Researcher: The target is a polymerase beta nucleotidyltransferase domain-containing protein from bacteria: MPRGLNVEPRHWNIIQAILMQEVPDREVRAFGSRVKASAKPHSDLDLVVMGDVALDIATQARLNDAFAESDLPWRVDVVDWATTSEAFRELIQQHTVVLQHGR

The starting antibody Fv has heavy (HC) and light (LC) chains, each numbered sequentially: VH: QVQLQQSGPRLVRPSQTLSLTCAISGDSITSSGYSWSWIRQSPSRGLEWLGRTIVYYRGLDDYAVSVKSRITVNPDTSRNQFTLQLNSVTPEDTALYYCARGGWGPGAPNNAFDYWGQGTLVTVSS VL: QSALTQPASVSGSPGQSITISCTGTSSVPRGLGFVSWYQQHPDKAPKVLLYEVSKRPSGVSSRFSGSKSGNTASLTISGLQAEDQADYHCSSLDSSGEIVFGGGTKLTVL

Modelled complex:
Amino acid sequence: MPRGLNVEPRHWNIIQAILMQEVPDREVRAFGSRVKASAKPHSDLDLVVMGDVALDIATQARLNDAFAESDLPWRVDVVDWATTSEAFRELIQQHTVVLQHGR
Amino acid sequence: QVQLQQSGPRLVRPSQTLSLTCAISGDSITSSGYSWSWIRQSPSRGLEWLGRTIVYYRGLDDYAVSVKSRITVNPDTSRNQFTLQLNSVTPEDTALYYCARGGWGPGAPNNAFDYWGQGTLVTVSS
Amino acid sequence: QSALTQPASVSGSPGQSITISCTGTSSVPRGLGFVSWYQQHPDKAPKVLLYEVSKRPSGVSSRFSGSKSGNTASLTISGLQAEDQADYHCSSLDSSGEIVFGGGTKLTVL
Repeated sequence: MPRGLNVEPRHWNIIQAILMQEVPDREVRAFGSRVKASAKPHSDLDLVVMGDVALDIATQARLNDAFAESDLPWRVDVVDWATTSEAFRELIQQHTVVLQHGR
Repeated sequence: QVQLQQSGPRLVRPSQTLSLTCAISGDSITSSGYSWSWIRQSPSRGLEWLGRTIVYYRGLDDYAVSVKSRITVNPDTSRNQFTLQLNSVTPEDTALYYCARGGWGPGAPNNAFDYWGQGTLVTVSS
Repeated sequence: QSALTQPASVSGSPGQSITISCTGTSSVPRGLGFVSWYQQHPDKAPKVLLYEVSKRPSGVSSRFSGSKSGNTASLTISGLQAEDQADYHCSSLDSSGEIVFGGGTKLTVL
């Protein structure tokens, strides 16, 4: 489990499995409350898929569906770096944890 | 060379606590990217993961649902070892018990167990 | 009630290739990216052969290979040898993120 990620170990297993299945070639980072001291039990997990090329619609849909269908007890919001505003990119970069390096 | 050496009693009476110890050499229980698990094996149930301690990451514990109410896995960093405590045992807890190192971080063999103890057959009977 | 199903036994002759399957129920499909395989000889602890479907630790023969398709992971042993006679276990994650094992497969080398 990556240092600085505030989730239960079994929930990390689920996150890893989904990312490895749906976006194995992409670097994925967590940001928001789950990588800060402010995480609460019900806090959402905020993810960003890194890279200059946007995810295609089918991949985005599969990733969203996989998280929605999972047994994770909170929501997972997935942001695509390639389509995100510069202002939001600056907020994301303040605190991130790498969950997957990609290939 | 990483080695896991198990110790503990081989006979436990019903309703008592099963306690086993796993001593680690050739690695630290605090090693980044690794977790430390107990796994048991019986003819009727096969291999069953029971629980782990993740000492390097805030000392988090994670237990199998089937035993969560009865199990504790305790690290002892000063002795470089960890223990299994399983309360209120019944004959169904009779099994061969293993400790194992599991991968949990970048560069580790994730969710796999690369080093195992020698096994301790524990019998629960009166 | 194992979330991972393996055949109870498989057999092959020296020099053949054999495949052992590990099939997840609907509760396991996302965990198959973390399939690991273990060899267990009688009276010995399991030994990891593969992790993350197809990755082989240092010291494990290239005769052991892994793959997955759909809800099924496969261990293939090529060039079967007498010492490959053992029990083989798969492991993955269930839908709750808990580590689970298959029921095991006894490989007989004839």

Modeller: All structures and binding effects here are computed predictions, not measurements.

Researcher: HC Ser32, in CDR-H1, has no stable contact with the target. What does S32D do?

Modeller: It is favored by the calculation and becomes the baseline. Asp32 forms a salt bridge with target Arg3, while HC Tyr56 and Tyr57 gain hydrogen bonds to target Arg3 and Gly4. The charge pair probably steadies the target's N-terminal loop.

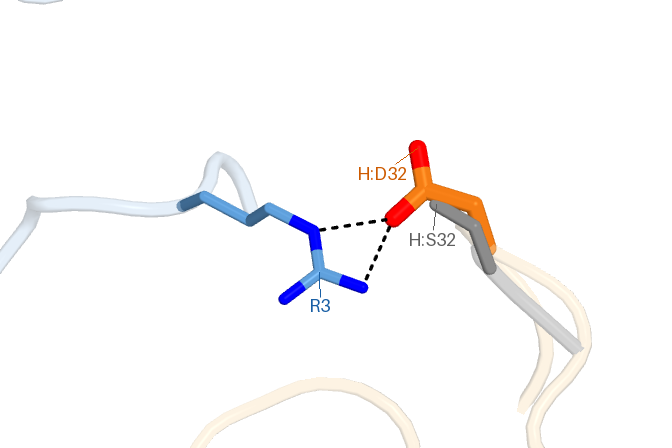
HC S32D beside target Arg3, with the old side chain gray, the new one orange and target residues blue. Here and below, any dashes link polar atoms that lie close in one sampled model; the discussion ignores those that don't recur across predictions.

Researcher: What about HC R58K/P106Y? Arg58 grazes target Leu5, Asn6 and Val7, and Pro106 grazes target His101.

Modeller: The mutant scores below the baseline. Lys58 hydrogen-bonds to Asn6 and Tyr106 rests against His101, but HC Asn110 and Asn111 lose hydrogen bonds to target Gln16, which may outweigh those gains.

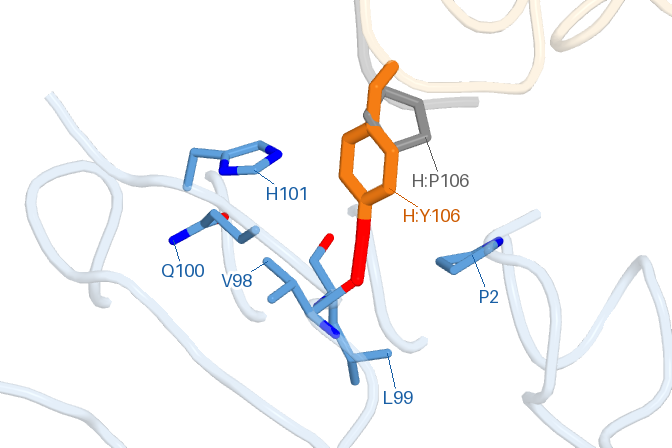
HC P106Y with target Pro2 and Val98 through His101.

Researcher: HC D32W/LC F34Q changes the partner of target Arg3 and a CDR-L1 ring lying against target Gln16, Ala17 and Met20. How does it fare?

Modeller: It comes out far behind, with no reliable pose to inspect. Removing the charge opposite Arg3 is a plausible cause, but the two effects cannot be separated.

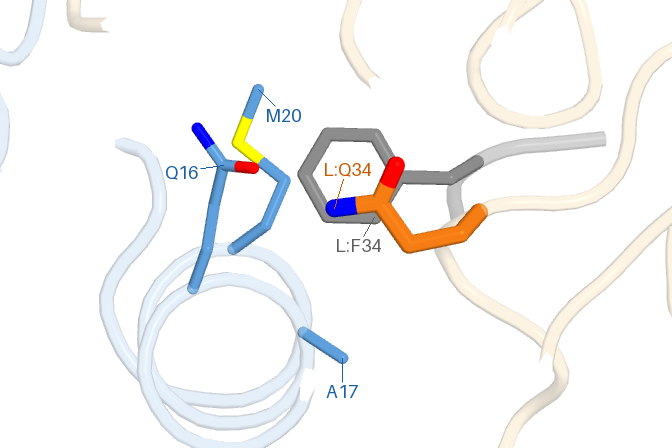
LC F34Q with target Gln16, Ala17 and Met20.

Researcher: And HC D32E, at that same salt bridge to target Arg3?

Modeller: It is predicted to be deleterious. The pose is uncertain, but glutamate keeps the charge and adds a methylene, suggesting that length matters too.

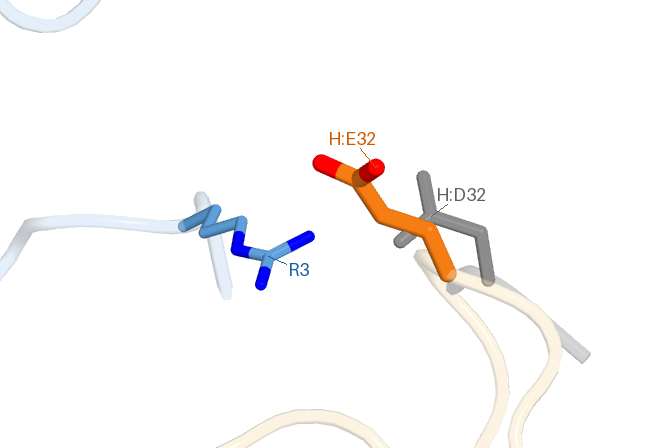
HC D32E beside target Arg3.

Researcher: LC Pro29 has no lasting contact, while LC Arg30 touches target Ala66 and pairs with Glu69. What happens with P29Y/R30I?

Modeller: The modelled interaction gets weaker. Tyr29 only brushes target Gln21, and Ile30 finds no partner. HC Tyr57 also loses target Gly4, and HC Asn110 its bond to target Gln16, so the cost may lie beyond the missing salt bridge.

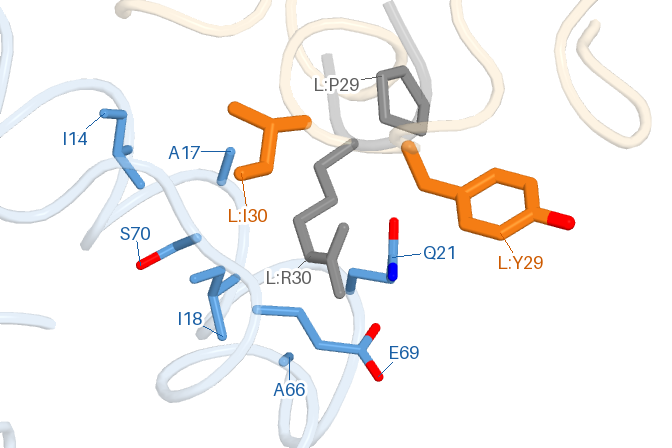
LC P29Y/R30I with target residues including Gln21, Ala66 and Glu69.

Researcher: LC Glu98, in CDR-L3, lies against target Arg10 in a salt bridge. How does E98Y compare?

Modeller: It is strongly disfavored, and its placement is too uncertain to read contacts. A neutral, bulky ring is presumably a poor replacement for a carboxylate facing arginine.

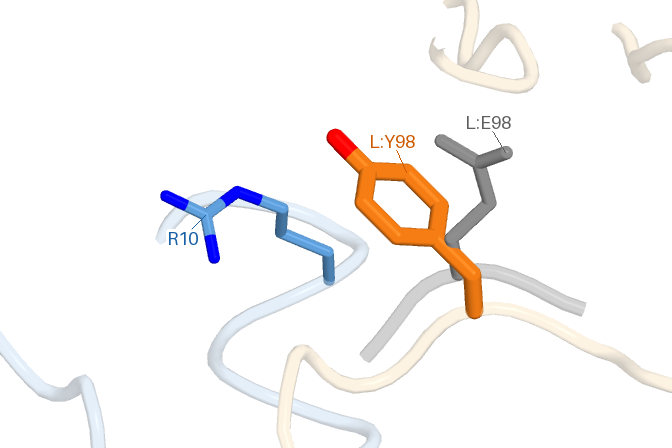
LC E98Y beside target Arg10.

Researcher: What if that partner of target Arg10 becomes aspartate, in LC E98D?

Modeller: This also scores far below the baseline, without a dependable pose. Charge alone seems insufficient, and glutamate's extra length may allow better geometry.

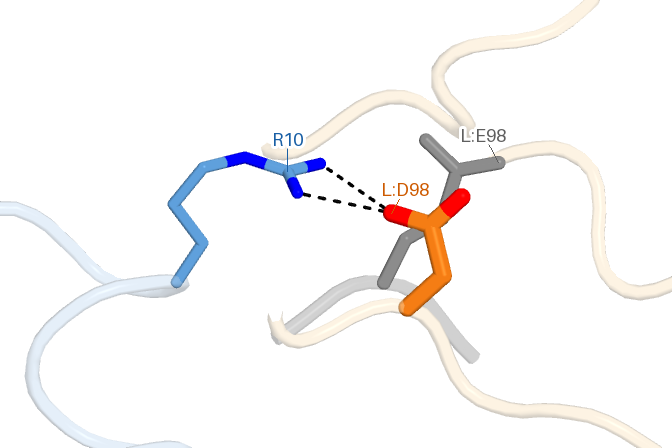
LC E98D beside target Arg10.

Researcher: HC Arg58 skims target Leu5 through Val7, and LC Phe34 covers target Gln16, Ala17 and Met20. What of HC R58Q/LC F34Y?

Modeller: It falls far behind in the prediction. One substitution removes a charge and the other adds a hydroxyl, but without a trustworthy pose the cause stays open.

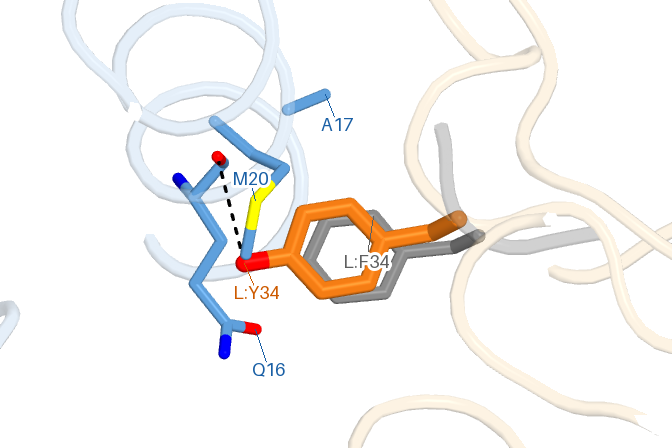
LC F34Y with target Gln16, Ala17 and Met20.

Researcher: HC Tyr56 hydrogen-bonds to target Met1 and Arg3. HC Trp104, in CDR-H3, sits against target Met1, Pro9 and Trp12, bonding to Asn13 and the Met1 backbone. How does Y56D/W104M do?

Modeller: It comes out ahead, and both substitutions join the baseline. Met104 keeps the packing and the Met1 bond, and its backbone now bonds to Trp12. Asp56 only grazes Arg3, and HC Asn111 loses its bond to target Gln16. Flexible methionine may fit this nonpolar patch more easily, though either substitution could be responsible.

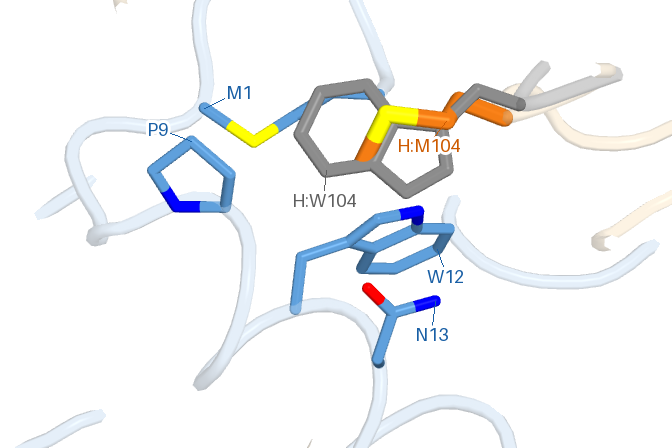
HC W104M with target Met1, Pro9, Trp12 and Asn13.

Researcher: With HC Met104 now against target Met1, Pro9 and Trp12, what does M104F do?

Modeller: The modelled interaction gets much stronger, making this the baseline. Phe104 gives up the backbone hydrogen bonds but adds target Pro2 to its packing. HC Asp32 gains contact with Met1, and HC Arg52 bonds to the Pro9 backbone, although some contact with target Arg10 and Gln16 goes. A rigid ring smaller than tryptophan's probably fills the patch while letting neighboring loops settle.

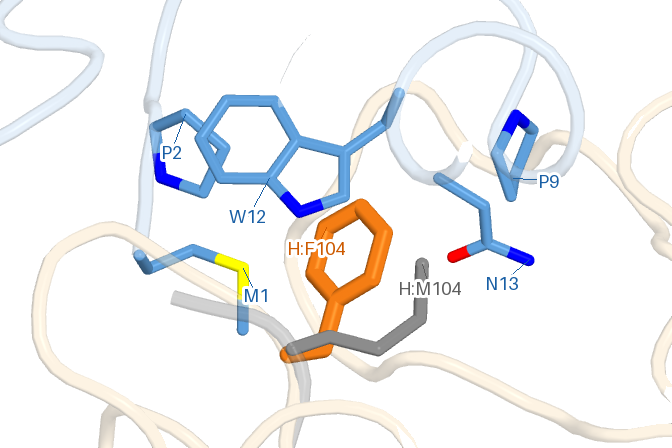
HC M104F with target Met1, Pro2, Pro9, Trp12 and Asn13.

Researcher: LC Arg30 meets target Ala66 and Glu69, and LC Ser95 hydrogen-bonds to target Asp71. What about R30G/S95T?

Modeller: It is predicted to be neutral, so the baseline stays. Thr95 keeps the Asp71 bond, and Gly30 lightly touches target Ala17 and Gln21. New contacts from LC Pro29 to Ala66 and LC Phe34 to target Asn13 may compensate, or the Glu69 salt bridge may contribute little.

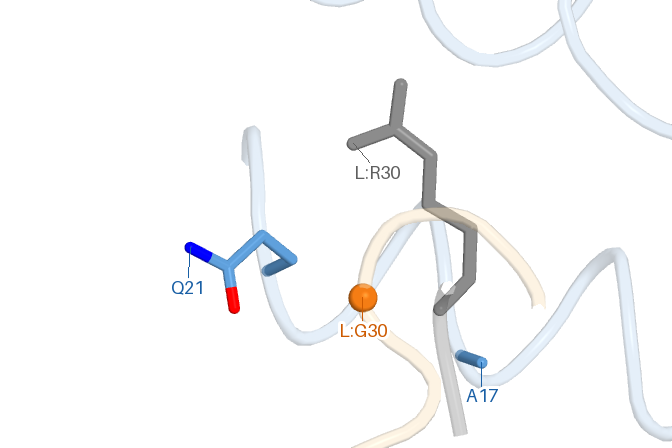
LC R30G near target Ala17 and Gln21, with the old binder superimposed on the new pose.

Researcher: HC Ile54 rests on target Met1 and Pro9, and LC Ser96 bonds to target Arg10. How does HC I54F/LC S96Q fare?

Modeller: The calculation strongly disfavors it. Phe54 keeps only Pro9, and Gln96 switches to target Asp71. Despite gains at target Arg3, HC Asp32 loses Met1 and HC Arg52 its Pro9 bond. The larger side chains may shift the interface.

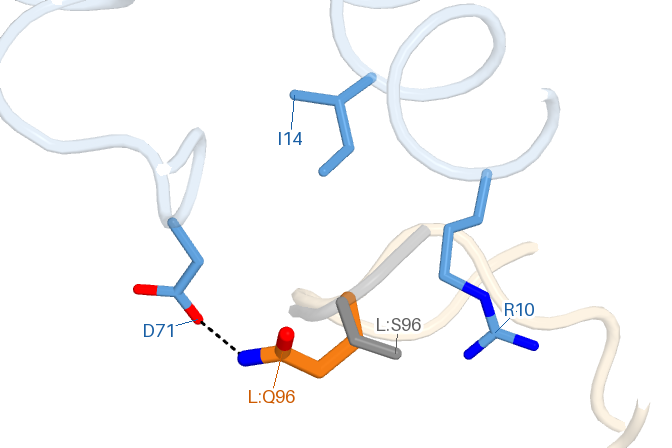
LC S96Q with target Arg10, Ile14 and Asp71.

Researcher: HC Asp32 now contacts target Met1, bonds to its backbone and pairs with Arg3. What does D32M give?

Modeller: A much weaker modelled interaction. Met32 merely brushes Arg3, and neighboring HC residues lose packing against target Met1 and Pro2. The short carboxylate appears to organize this whole corner.

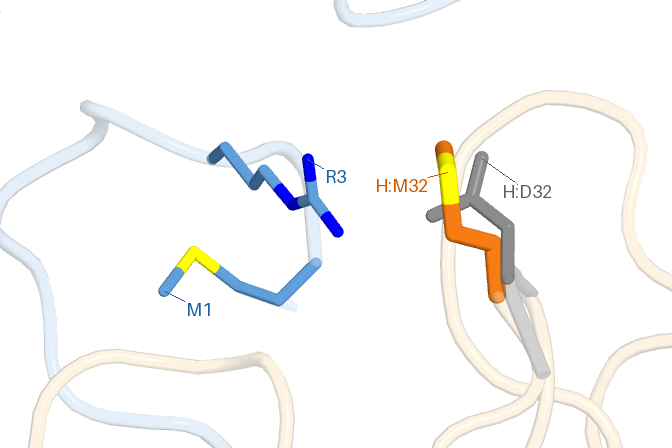
HC D32M with target Met1 and Arg3.

Researcher: HC Tyr57 lies across target Met1, Pro2, Val7 and Pro9 and bonds to the Leu5 and Val7 backbones. LC Ser95 bonds to target Asp71. And HC Y57N/LC S95H?

Modeller: It scores far below the baseline. His95 retains the Asp71 bond, whereas Asn57 has no persistent contact, and HC Asp32 loses Met1. Losing tyrosine's broad footprint is the likelier cause, though it is not isolated here.

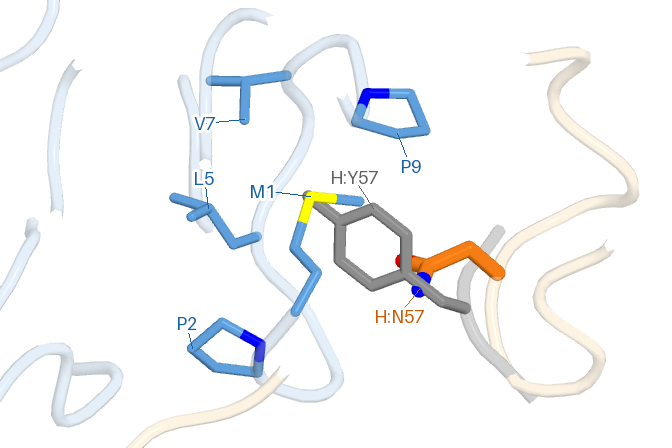
HC Y57N with target Met1, Pro2, Leu5, Val7 and Pro9.

Researcher: What does LC R30V do alone, where arginine meets target Ala66 and Glu69?

Modeller: It comes out about level, and the baseline is kept. Val30 makes no stable contact, suggesting that this salt bridge is dispensable.

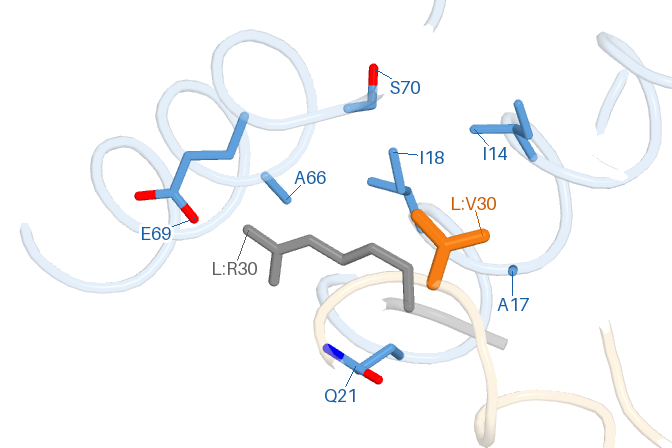
LC R30V with target residues including Ile18, Ala66 and Glu69.

Researcher: HC Arg52 bonds to target Asn13 and the Pro9 backbone, and LC Ser95 to target Asp71. How about HC R52Y/LC S95R?

Modeller: It is predicted to be highly deleterious. Arg95 gains a salt bridge with Asp71 and a bond to the target's Glu69 backbone. However, Tyr52 only leans on Pro9, and HC Asp32 and Ile54 lose target Met1. Those losses probably outweigh the new charge pair.

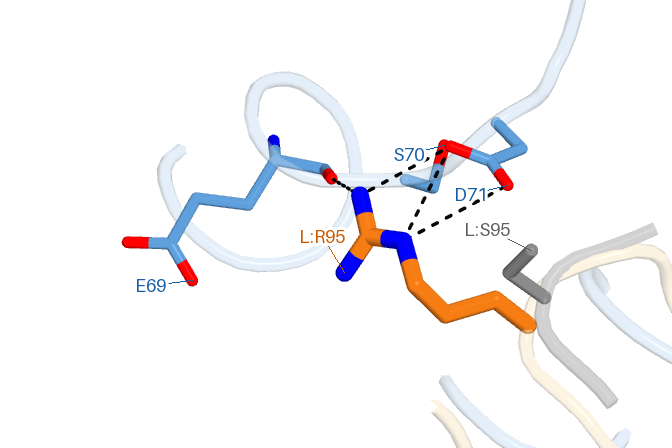
LC S95R with target Glu69, Ser70 and Asp71.

Researcher: LC Phe34 sits on the target helix at Gln16, Ala17 and Met20. What happens with F34S?

Modeller: The prediction is essentially unchanged, and the baseline stands. Ser34 has no lasting contact. HC Asn110 now touches Gln16, and HC Pro106 trades target Val98 for Met1. The ring seems either to add little or to be readily compensated for.

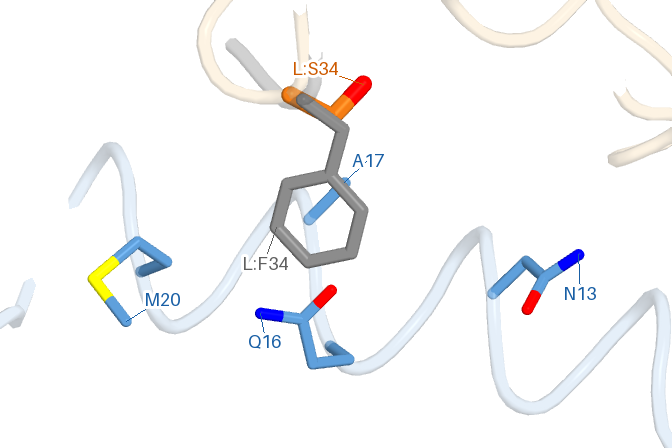
LC F34S with target Asn13, Gln16, Ala17 and Met20.

Researcher: HC Arg58 now touches and hydrogen-bonds to target Asn6, and LC Glu98 pairs with target Arg10. How does HC R58G/LC E98D compare?

Modeller: It lands far behind in the prediction. Asp98 keeps the salt bridge, but Gly58 loses Asn6, and HC Asp32 and Arg52 lose their bonds to the target backbone. E98D alone is strongly disfavored on an earlier baseline, so glycine's share of the cost is unclear.

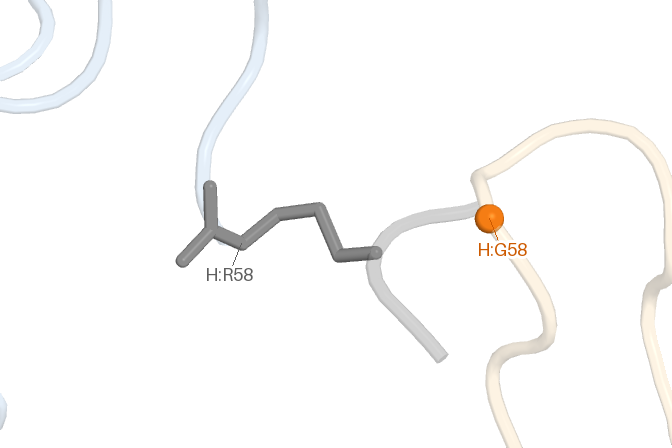
HC R58G, with the old binder superimposed on the new pose and no target residue near enough to draw.

Researcher: Which design comes out best overall?

Modeller: HC S32D/Y56D/W104F, with LC unchanged, scores far above the start and has a confidently predicted interface: VH: QVQLQQSGPRLVRPSQTLSLTCAISGDSITSDGYSWSWIRQSPSRGLEWLGRTIVDYRGLDDYAVSVKSRITVNPDTSRNQFTLQLNSVTPEDTALYYCARGGFGPGAPNNAFDYWGQGTLVTVSS VL: QSALTQPASVSGSPGQSITISCTGTSSVPRGLGFVSWYQQHPDKAPKVLLYEVSKRPSGVSSRFSGSKSGNTASLTISGLQAEDQADYHCSSLDSSGEIVFGGGTKLTVL

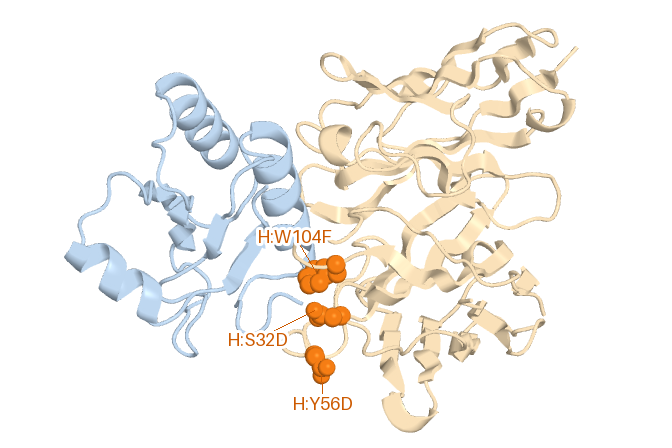
The whole final complex, with the target pale blue, the binder pale orange and side chains differing from the start as orange spheres.

Researcher: What does this target want from a binder?

Modeller: The predictions favor a close fit around its N-terminal loop and the adjoining helix. The clearest preferences are aspartate at HC 32 for target Met1 and Arg3, phenylalanine at HC 104 for target Met1, Pro2, Pro9 and Trp12, and glutamate at LC 98 for target Arg10.

They also favor keeping CDR-H2's hydrogen-bonding Arg52 and Arg58, compact hydrophobic Ile54 and aromatic Tyr57, although that evidence, like the case for HC Asp56, comes from paired substitutions. LC 30 and 34 tolerate smaller residues, valine and serine respectively. Avoid swapping aspartate and glutamate at HC 32 or LC 98, removing either charge, or adding contacts elsewhere at the expense of those around target Met1 and Pro9.